# An antibody Fv against a DUF3067 domain-containing protein

The starting design was an antibody Fv that sat with its long CDR-H3 lying between a strand and the C-terminal helix of the target, a DUF3067 domain-containing protein. No binding measurements were used here, and every structure and outcome is a prediction.

Target: MTGEDLRQLLLNKWGRSYDVQLRRTQGKIFLQVMWKYLEQASFPLSEAEYKAHLDSIASYLNEFGGVGQVRTYITQTRDRPRLGKAVSIPLDLGERASEWLL

Starting design: VH: EVQLVESGGGLVQPGGSLRLSCAASGFTFSEFKMNWVRQAPGKGLEWVGEIRTKKLSYTTHYAESVKGRFTISRDDSKNSLYLQMNSLKTEDTAVYYCARLVAAKLKWIDDDEKEDPWGQGTTVTVSS VL: DIVMTQTPLSLSVTPGQPASISCKSSQSLLGSLGVLFLNWVLQKPGQSPQRLIYEASYLDSGVPDRFSGSGSGTDFTLKISRVEAEDVGVYYCMQLFSLPTFGQGTKLEIK

Predicted complex (target, then binder):
Amino acid sequence: MTGEDLRQLLLNKWGRSYDVQLRRTQGKIFLQVMWKYLEQASFPLSEAEYKAHLDSIASYLNEFGGVGQVRTYITQTRDRPRLGKAVSIPLDLGERASEWLL
Amino acid sequence: EVQLVESGGGLVQPGGSLRLSCAASGFTFSEFKMNWVRQAPGKGLEWVGEIRTKKLSYTTHYAESVKGRFTISRDDSKNSLYLQMNSLKTEDTAVYYCARLVAAKLKWIDDDEKEDPWGQGTTVTVSS
Amino acid sequence: DIVMTQTPLSLSVTPGQPASISCKSSQSLLGSLGVLFLNWVLQKPGQSPQRLIYEASYLDSGVPDRFSGSGSGTDFTLKISRVEAEDVGVYYCMQLFSLPTFGQGTKLEIK
């Protein structure tokens, strides 16, 4: 998965290049699809910065095996990112990610 | 507030046994690998061993100096970490700390875990 | 095991002067995502150890900006631009690339 593949997954599902972030809380890791998006005039990142950010997220998912979980969750969810309410994808990552972050 | 509190230290003769405990609070203990680190009087820090989470089958690893003599265990329901020390030697005399020791935070991750806690330590003295 | 070698083992510094501590590892601490698995830990007199710097160069919360860390895969440096009395203690580098190991420690004292 590349950052562009991840962007296309978001575009195909919801029609917008949503911002994404990894979040660790209480020893658990989530990919959060945020309600702000690139096509929005007030979006704080340039397109180049957004693409670089998605590449970093994709690299993490590739390294730790989260790609399949993200694709499956986004495909199946009926939720959409909304103001103040992200779509939070729980990640069950491999042993190496657990050792690095936990 | 995140806390680790060690207990069970004391005076023991060579060849004896002692069990240390570490009580954790303020974080989800069951989600974190835990470590024991010791410090002999006037010496530096020495890692003793680790125990991983249930997800990683509670596997343990030990420093060579204690392998075969020390056993680390945990009880996630009691938020407790343990160190069983057998066949103690005078070289095992130290302050024993429990610690979390997170390997990486990764700057681009939004991370609620801001601390990497160590306990206050418990003193083990092995002498005749 | 990865061997961590600190130099110097002791520093005596006049207040307000800089200090520099070197740490070398027997193998690279650089991970696949560009992470340097090197932390600096400070033990103040009579206290438990506490993390000061993580991933070679990032200051932990509440650490003054007179502290800095730098390094590459095997060579790492901790610097204090202006030493203050509260900085006394023993500084350890610790690798977390594999099973943890510590440097010997560097004792910082005020002249």

Numbering is sequential along each chain. H: and L: mark the binder's heavy and light chains, and unprefixed residues belong to the target.

CDR-H3 paired its backbone with Leu22 and Arg24, set aspartates against Arg23 and Arg24, and packed on Tyr60, Trp100 and Leu101. CDR-H1 rested on Gly27 and Leu102, while CDR-H2 faced the acidic Asp92, Glu95 and Glu99. CDR-L1 met Trp100 and the helix carrying Tyr60.

Each step was compared with the baseline, the best design up to that point.

## The Trp100 surface and the CDR1 loops

Step 1, H:A104F/K105Y, was predicted to weaken binding. H:Ala104 had made a backbone hydrogen bond with Trp100, whereas H:Lys105 had no steady contact. The variant could not be placed reliably. An aromatic ring may have crowded that close backbone approach, but neither mutation was tested alone.

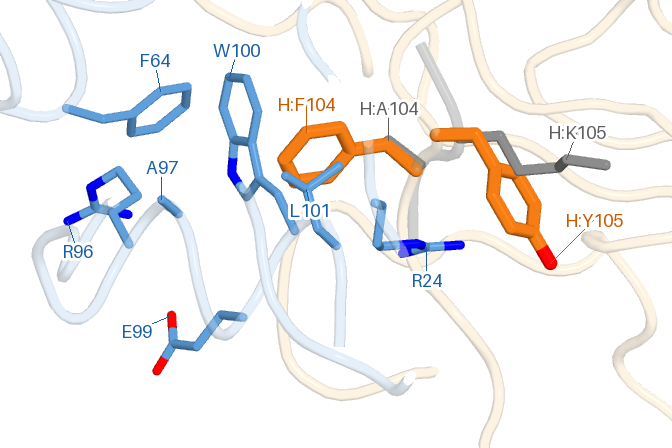
H:A104F/K105Y laid onto the baseline pose near Phe64, Trp100 and Leu101, with old side chains gray, new ones orange and target residues blue. Dashes in these pictures mark polar contacts in a single prediction; only those that persist from model to model count as bonds in the text.

In step 2, H:T28Q/A104H was inferior by the score. H:Thr28 had only grazed Gln26, and no dependable pose emerged to show new contacts. Bulk in place of H:Ala104 was again a plausible problem, though the glutamine may have contributed.

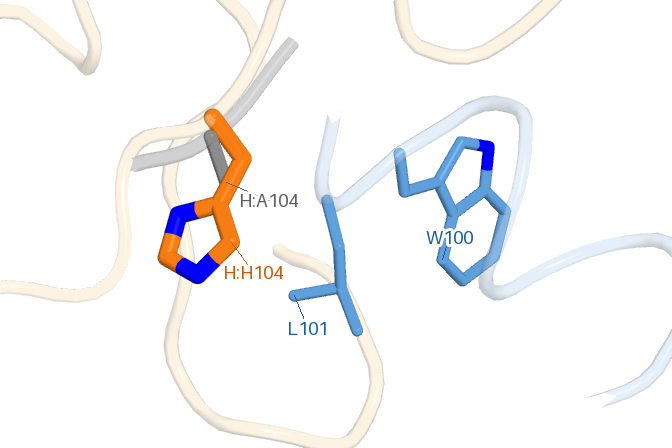
H:A104H beside Trp100 and Leu101.

Step 3 tried H:T28R, and the predicted effect was negative. A long, positive side chain replaced the small threonine beside Gln26. The binding geometry was uncertain, and such a marginal original contact did not explain the result.

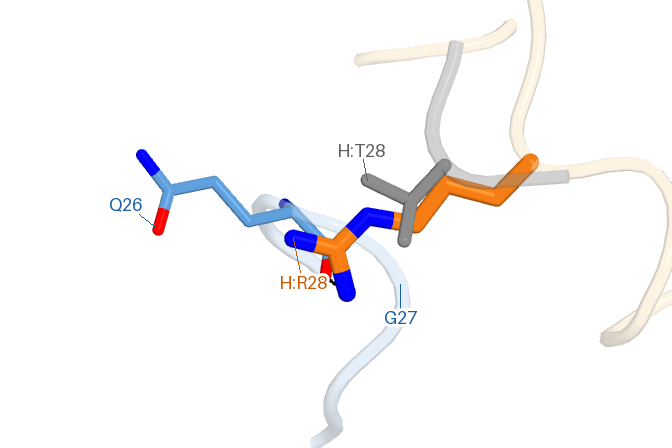
H:T28R near Gln26 and Gly27.

L:L33F, in step 4, was predicted to diminish binding. L:Leu33 had nestled against Ser59, Tyr60, Glu63 and Phe64. A rigid ring perhaps fitted this helical surface less well than leucine, although there was no trustworthy pose to confirm it.

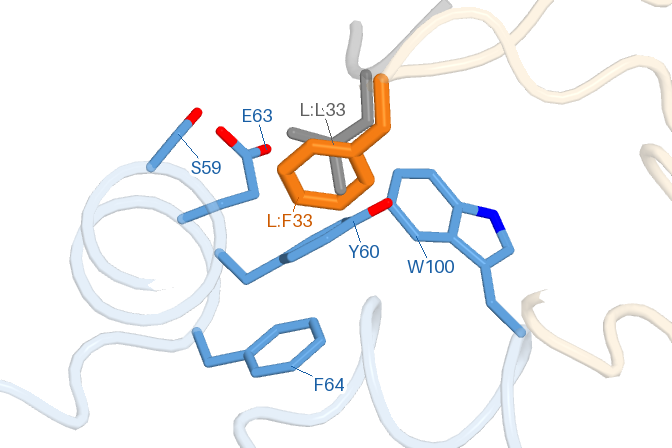
L:L33F with Ser59, Tyr60, Glu63, Phe64 and Trp100.

## CDR-H3 between strand and helix

Step 5 combined H:K105D/D112Y, with a negative predicted effect. H:Asp112 had formed a salt bridge with Arg23, a backbone hydrogen bond with Arg24, and both packing and a hydrogen bond with Thr25. Tyrosine could not supply that charge, but the charge reversal at H:Lys105 was a second variable, and the new contacts remained unresolved.

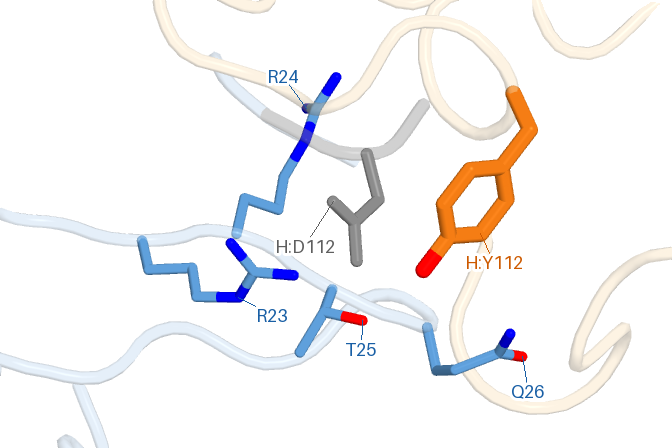
H:D112Y laid onto the baseline pose by Arg23, Arg24, Thr25 and Gln26.

For step 6, H:A103Q/L:F37Y, weaker binding was predicted. Both original residues had packed on Trp100, and H:Ala103 also hydrogen-bonded to its backbone. Larger, more polar groups may have suited the indole's surroundings poorly, but the variant's placement was uncertain and neither mutation could be singled out.

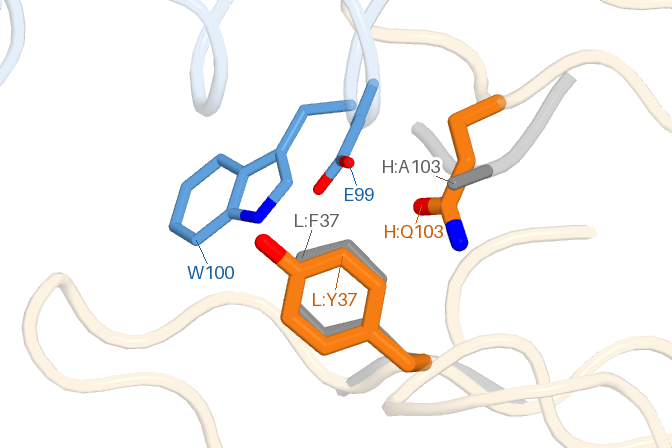
H:A103Q/L:F37Y overlaid on the baseline pose near Glu99 and Trp100.

Step 7 tested H:D112Y alone, which was inferior by the score. Again no reliable pose was obtained. This mutation was therefore unfavorable even without H:K105D, probably because it gave up the carboxylate's interactions with Arg23 and Thr25.

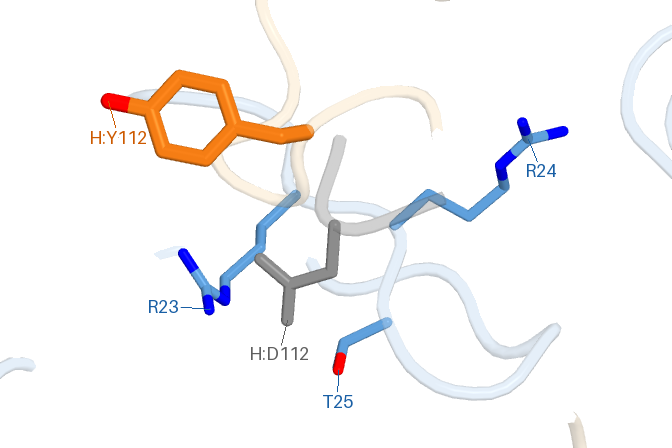
H:D112Y overlaid on the baseline pose beside Arg23, Arg24 and Thr25.

Step 8, H:D110I, was predicted to strengthen binding and became the baseline. The aspartate's salt bridge with Arg23 disappeared, but isoleucine kept the backbone bonds to Leu22 and Arg24 and packed on Gln21 as well as Arg23. Beta-branched side chains favor extended backbones, so strand pairing and packing plausibly outweighed the lost charge. Elsewhere, H:Glu31 gained a salt bridge with Lys28, H:Leu106 reached Trp100, and the H:Lys107 backbone hydrogen-bonded to Tyr60.

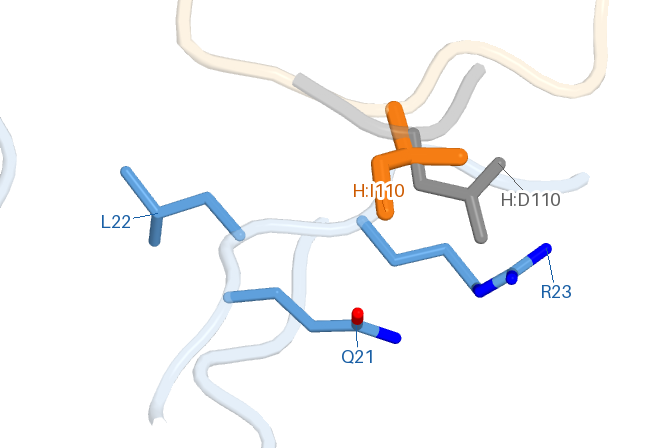
H:D110I alongside Gln21, Leu22 and Arg23.

## The CDR-H2 edge and the area around Arg24

In step 9, H:T53N had a positive predicted effect and was carried forward. Threonine had made no steady contact, and asparagine only brushed Ser98 and Leu102. H:Glu113 shifted its packing from Arg24 to Gln26 and bonded to the Gly27 backbone, while H:Thr28 lost a hydrogen bond to Gln26. These mixed changes offered no clear explanation.

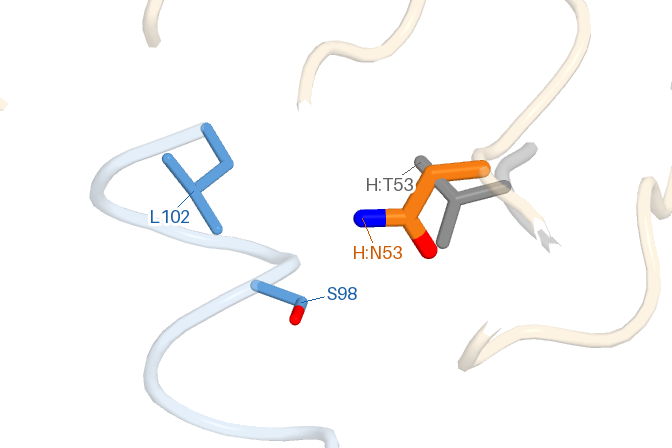
H:T53N near Ser98 and Leu102.

Step 10 introduced H:E113Q and was predicted to diminish binding. The glutamate had formed a salt bridge with Arg24, packed on Gln26 and hydrogen-bonded to the backbones of Gln26 and Gly27. Glutamine held none of these, and H:Asp112 also lost its packing and salt bridge with Arg23. Since the two side chains are similar in shape, charge was the likely anchor.

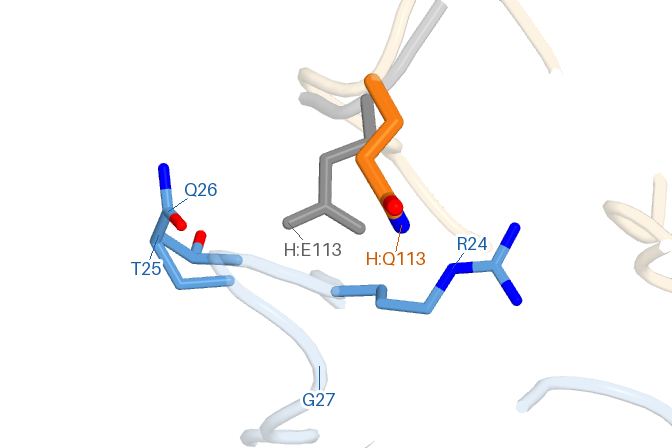
H:E113Q with Arg24, Thr25, Gln26 and Gly27.

H:D111Y, step 11, was superior by the score and joined the baseline. Tyrosine kept the packing on Arg24 without the aspartate's salt bridge. Packing of H:Ile109 on Arg24 and of H:Glu113 on Gln26 was also lost, so the contacts alone did not account for the gain. One possibility is that the aromatic face made a better partner for arginine, with H:Glu113 already supplying a countercharge.

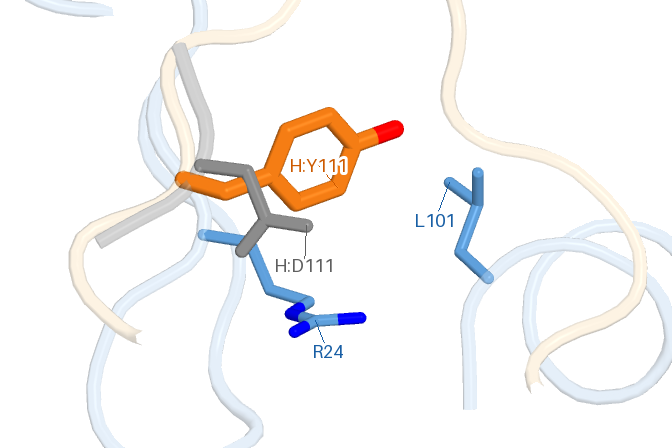
H:D111Y beside Arg24 and Leu101.

## The hydrophobic surface at Leu101 and Leu102

Step 12, H:L106V, was predicted to weaken binding greatly. Leucine had packed among Tyr60, Phe64, Trp100 and Leu101, whereas valine made no lasting contact. H:Phe32 also left Leu102, and H:Val102 left Leu101. Valine was apparently too short for this patch, and ending a like-charge approach between H:Arg100 and Arg24 did not compensate.

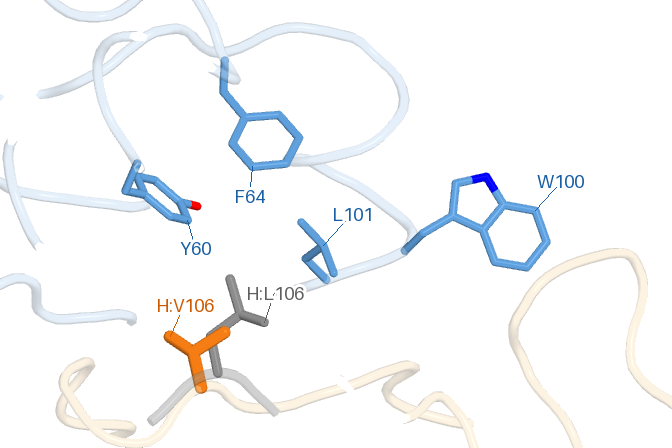
H:L106V with Tyr60, Phe64, Trp100 and Leu101.

With H:F32Y in step 13, the predicted effect was negative. Phenylalanine had packed on Arg24, Gly27 and Leu102. Tyrosine retained all but Gly27, and H:Asp112 stopped packing on Arg23. The added hydroxyl may have nudged the ring out of a snug fit.

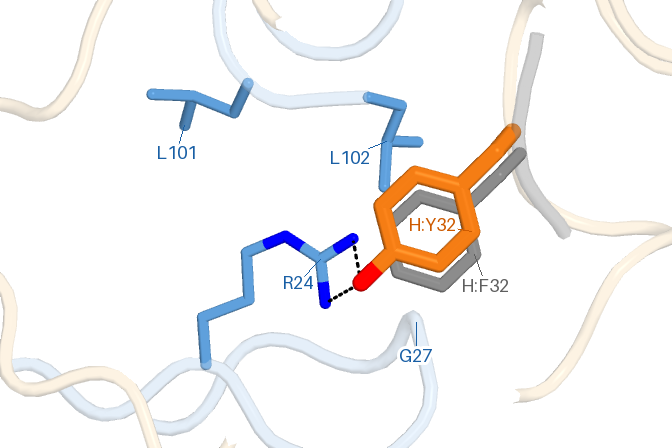
H:F32Y near Arg24, Gly27, Leu101 and Leu102.

Step 14 tried H:F32M, which was far inferior by the score. Methionine held only Leu102. The salt bridge from H:Glu31 to Lys28 vanished too, as did packing of H:Ala104 and L:Val35 on Trp100. Together with the tyrosine result, this suggested a preference for a flat, wholly nonpolar ring.

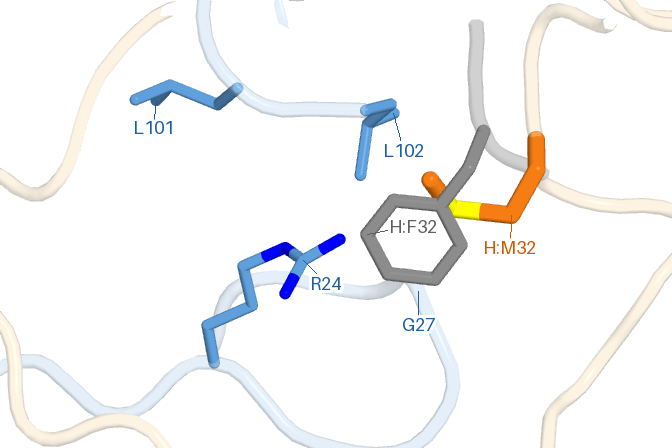
H:F32M near Arg24, Gly27, Leu101 and Leu102.

## The helices and the strand edge

Step 15, H:R52K/L:G31A, was predicted to boost binding, and both mutations entered the baseline. Lysine preserved arginine's packing and salt bridge with Glu99, while alanine packed on Trp100 where glycine had made no steady contact. H:Lys33 additionally gained a salt bridge with Glu99 and a hydrogen bond to its backbone. The added methyl, the rearranged charges or both could have been responsible.

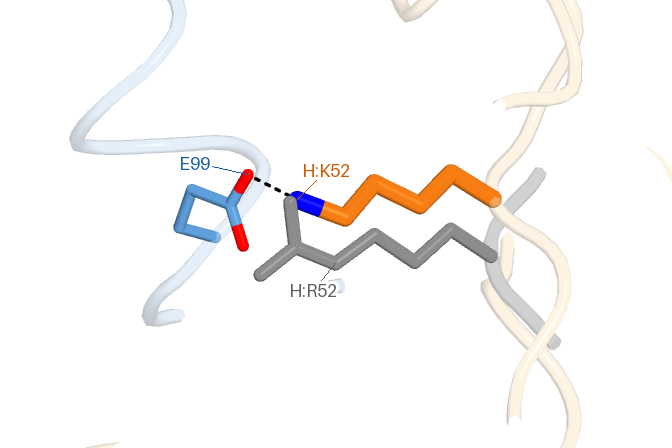
H:R52K beside Glu99.

In step 16, L:S32Y was predicted to weaken binding. Serine's hydrogen bond to Glu63 gave way to tyrosine packing on Glu63, Arg96 and Trp100, plus a hydrogen bond to Arg96. Neighboring L:Leu33 lost its contact with Ser59. The broader footprint seemingly did not repay the disturbance to the loop's original fit.

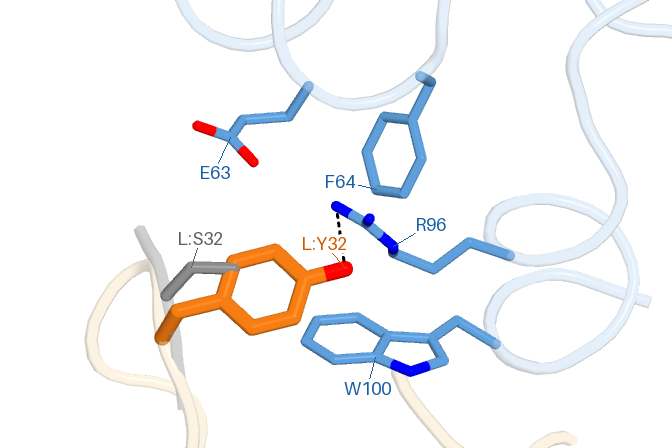
L:S32Y with Glu63, Phe64, Arg96 and Trp100.

Step 17, H:I110T, had a negative predicted effect. Threonine kept the backbone pairing with Leu22 and Arg24 and the packing on Arg23, but lost Gln21. Because threonine is also beta-branched, isoleucine's advantage over both it and aspartate probably owed much to greater nonpolar reach.

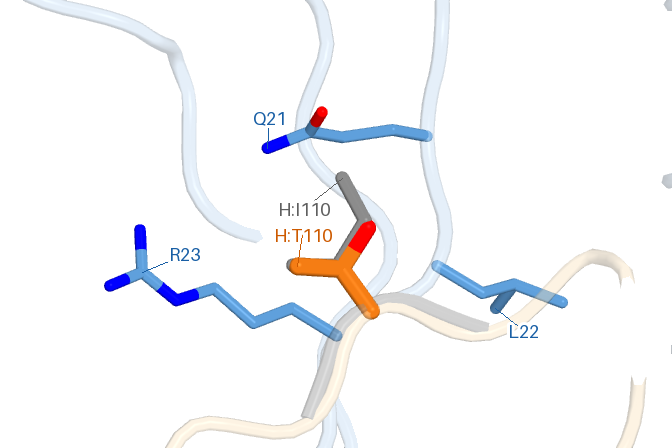
H:I110T alongside Gln21, Leu22 and Arg23.

## The whole interface

The best design was the step 15 baseline, carrying H:R52K/T53N/D110I/D111Y and L:G31A. It was far superior to the start by the score, and its interface was modelled with confidence.

Final design: VH: EVQLVESGGGLVQPGGSLRLSCAASGFTFSEFKMNWVRQAPGKGLEWVGEIKNKKLSYTTHYAESVKGRFTISRDDSKNSLYLQMNSLKTEDTAVYYCARLVAAKLKWIIYDEKEDPWGQGTTVTVSS VL: DIVMTQTPLSLSVTPGQPASISCKSSQSLLASLGVLFLNWVLQKPGQSPQRLIYEASYLDSGVPDRFSGSGSGTDFTLKISRVEAEDVGVYYCMQLFSLPTFGQGTKLEIK

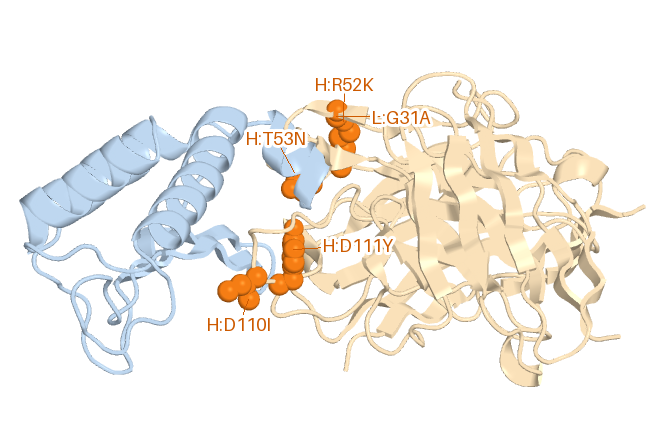
The final complex, with the target pale blue, the binder pale orange and side chains that differ from the start as orange spheres.

The predictions favored a CDR-H3 paired with the target's strand, with nonpolar H:Ile110 over Gln21 and Arg23 and aromatic H:Tyr111 against Arg24. Negative charge was preferred at H:Asp112 and H:Glu113, so only some of the positions facing these arginines called for an acid.

The hydrophobic surfaces favored the reach of H:Leu106 among Tyr60, Phe64, Trp100 and Leu101, the plain ring of H:Phe32 at Leu102, and aliphatic L:Leu33 on the helix. Small, polar L:Ser32 suited Glu63. The best design also set alanines against Trp100 and lysines against Glu99 and Asp92, though their individual contributions were not isolated.

The predictions argued most strongly against shortening H:Leu106 or removing the ring of H:Phe32. They also disfavored neutralizing H:Asp112 or H:Glu113, arginine at H:Thr28, and aromatics at L:Ser32 or L:Leu33. Bulk at H:Ala103 or H:Ala104 looked risky too, on the evidence of paired mutations only.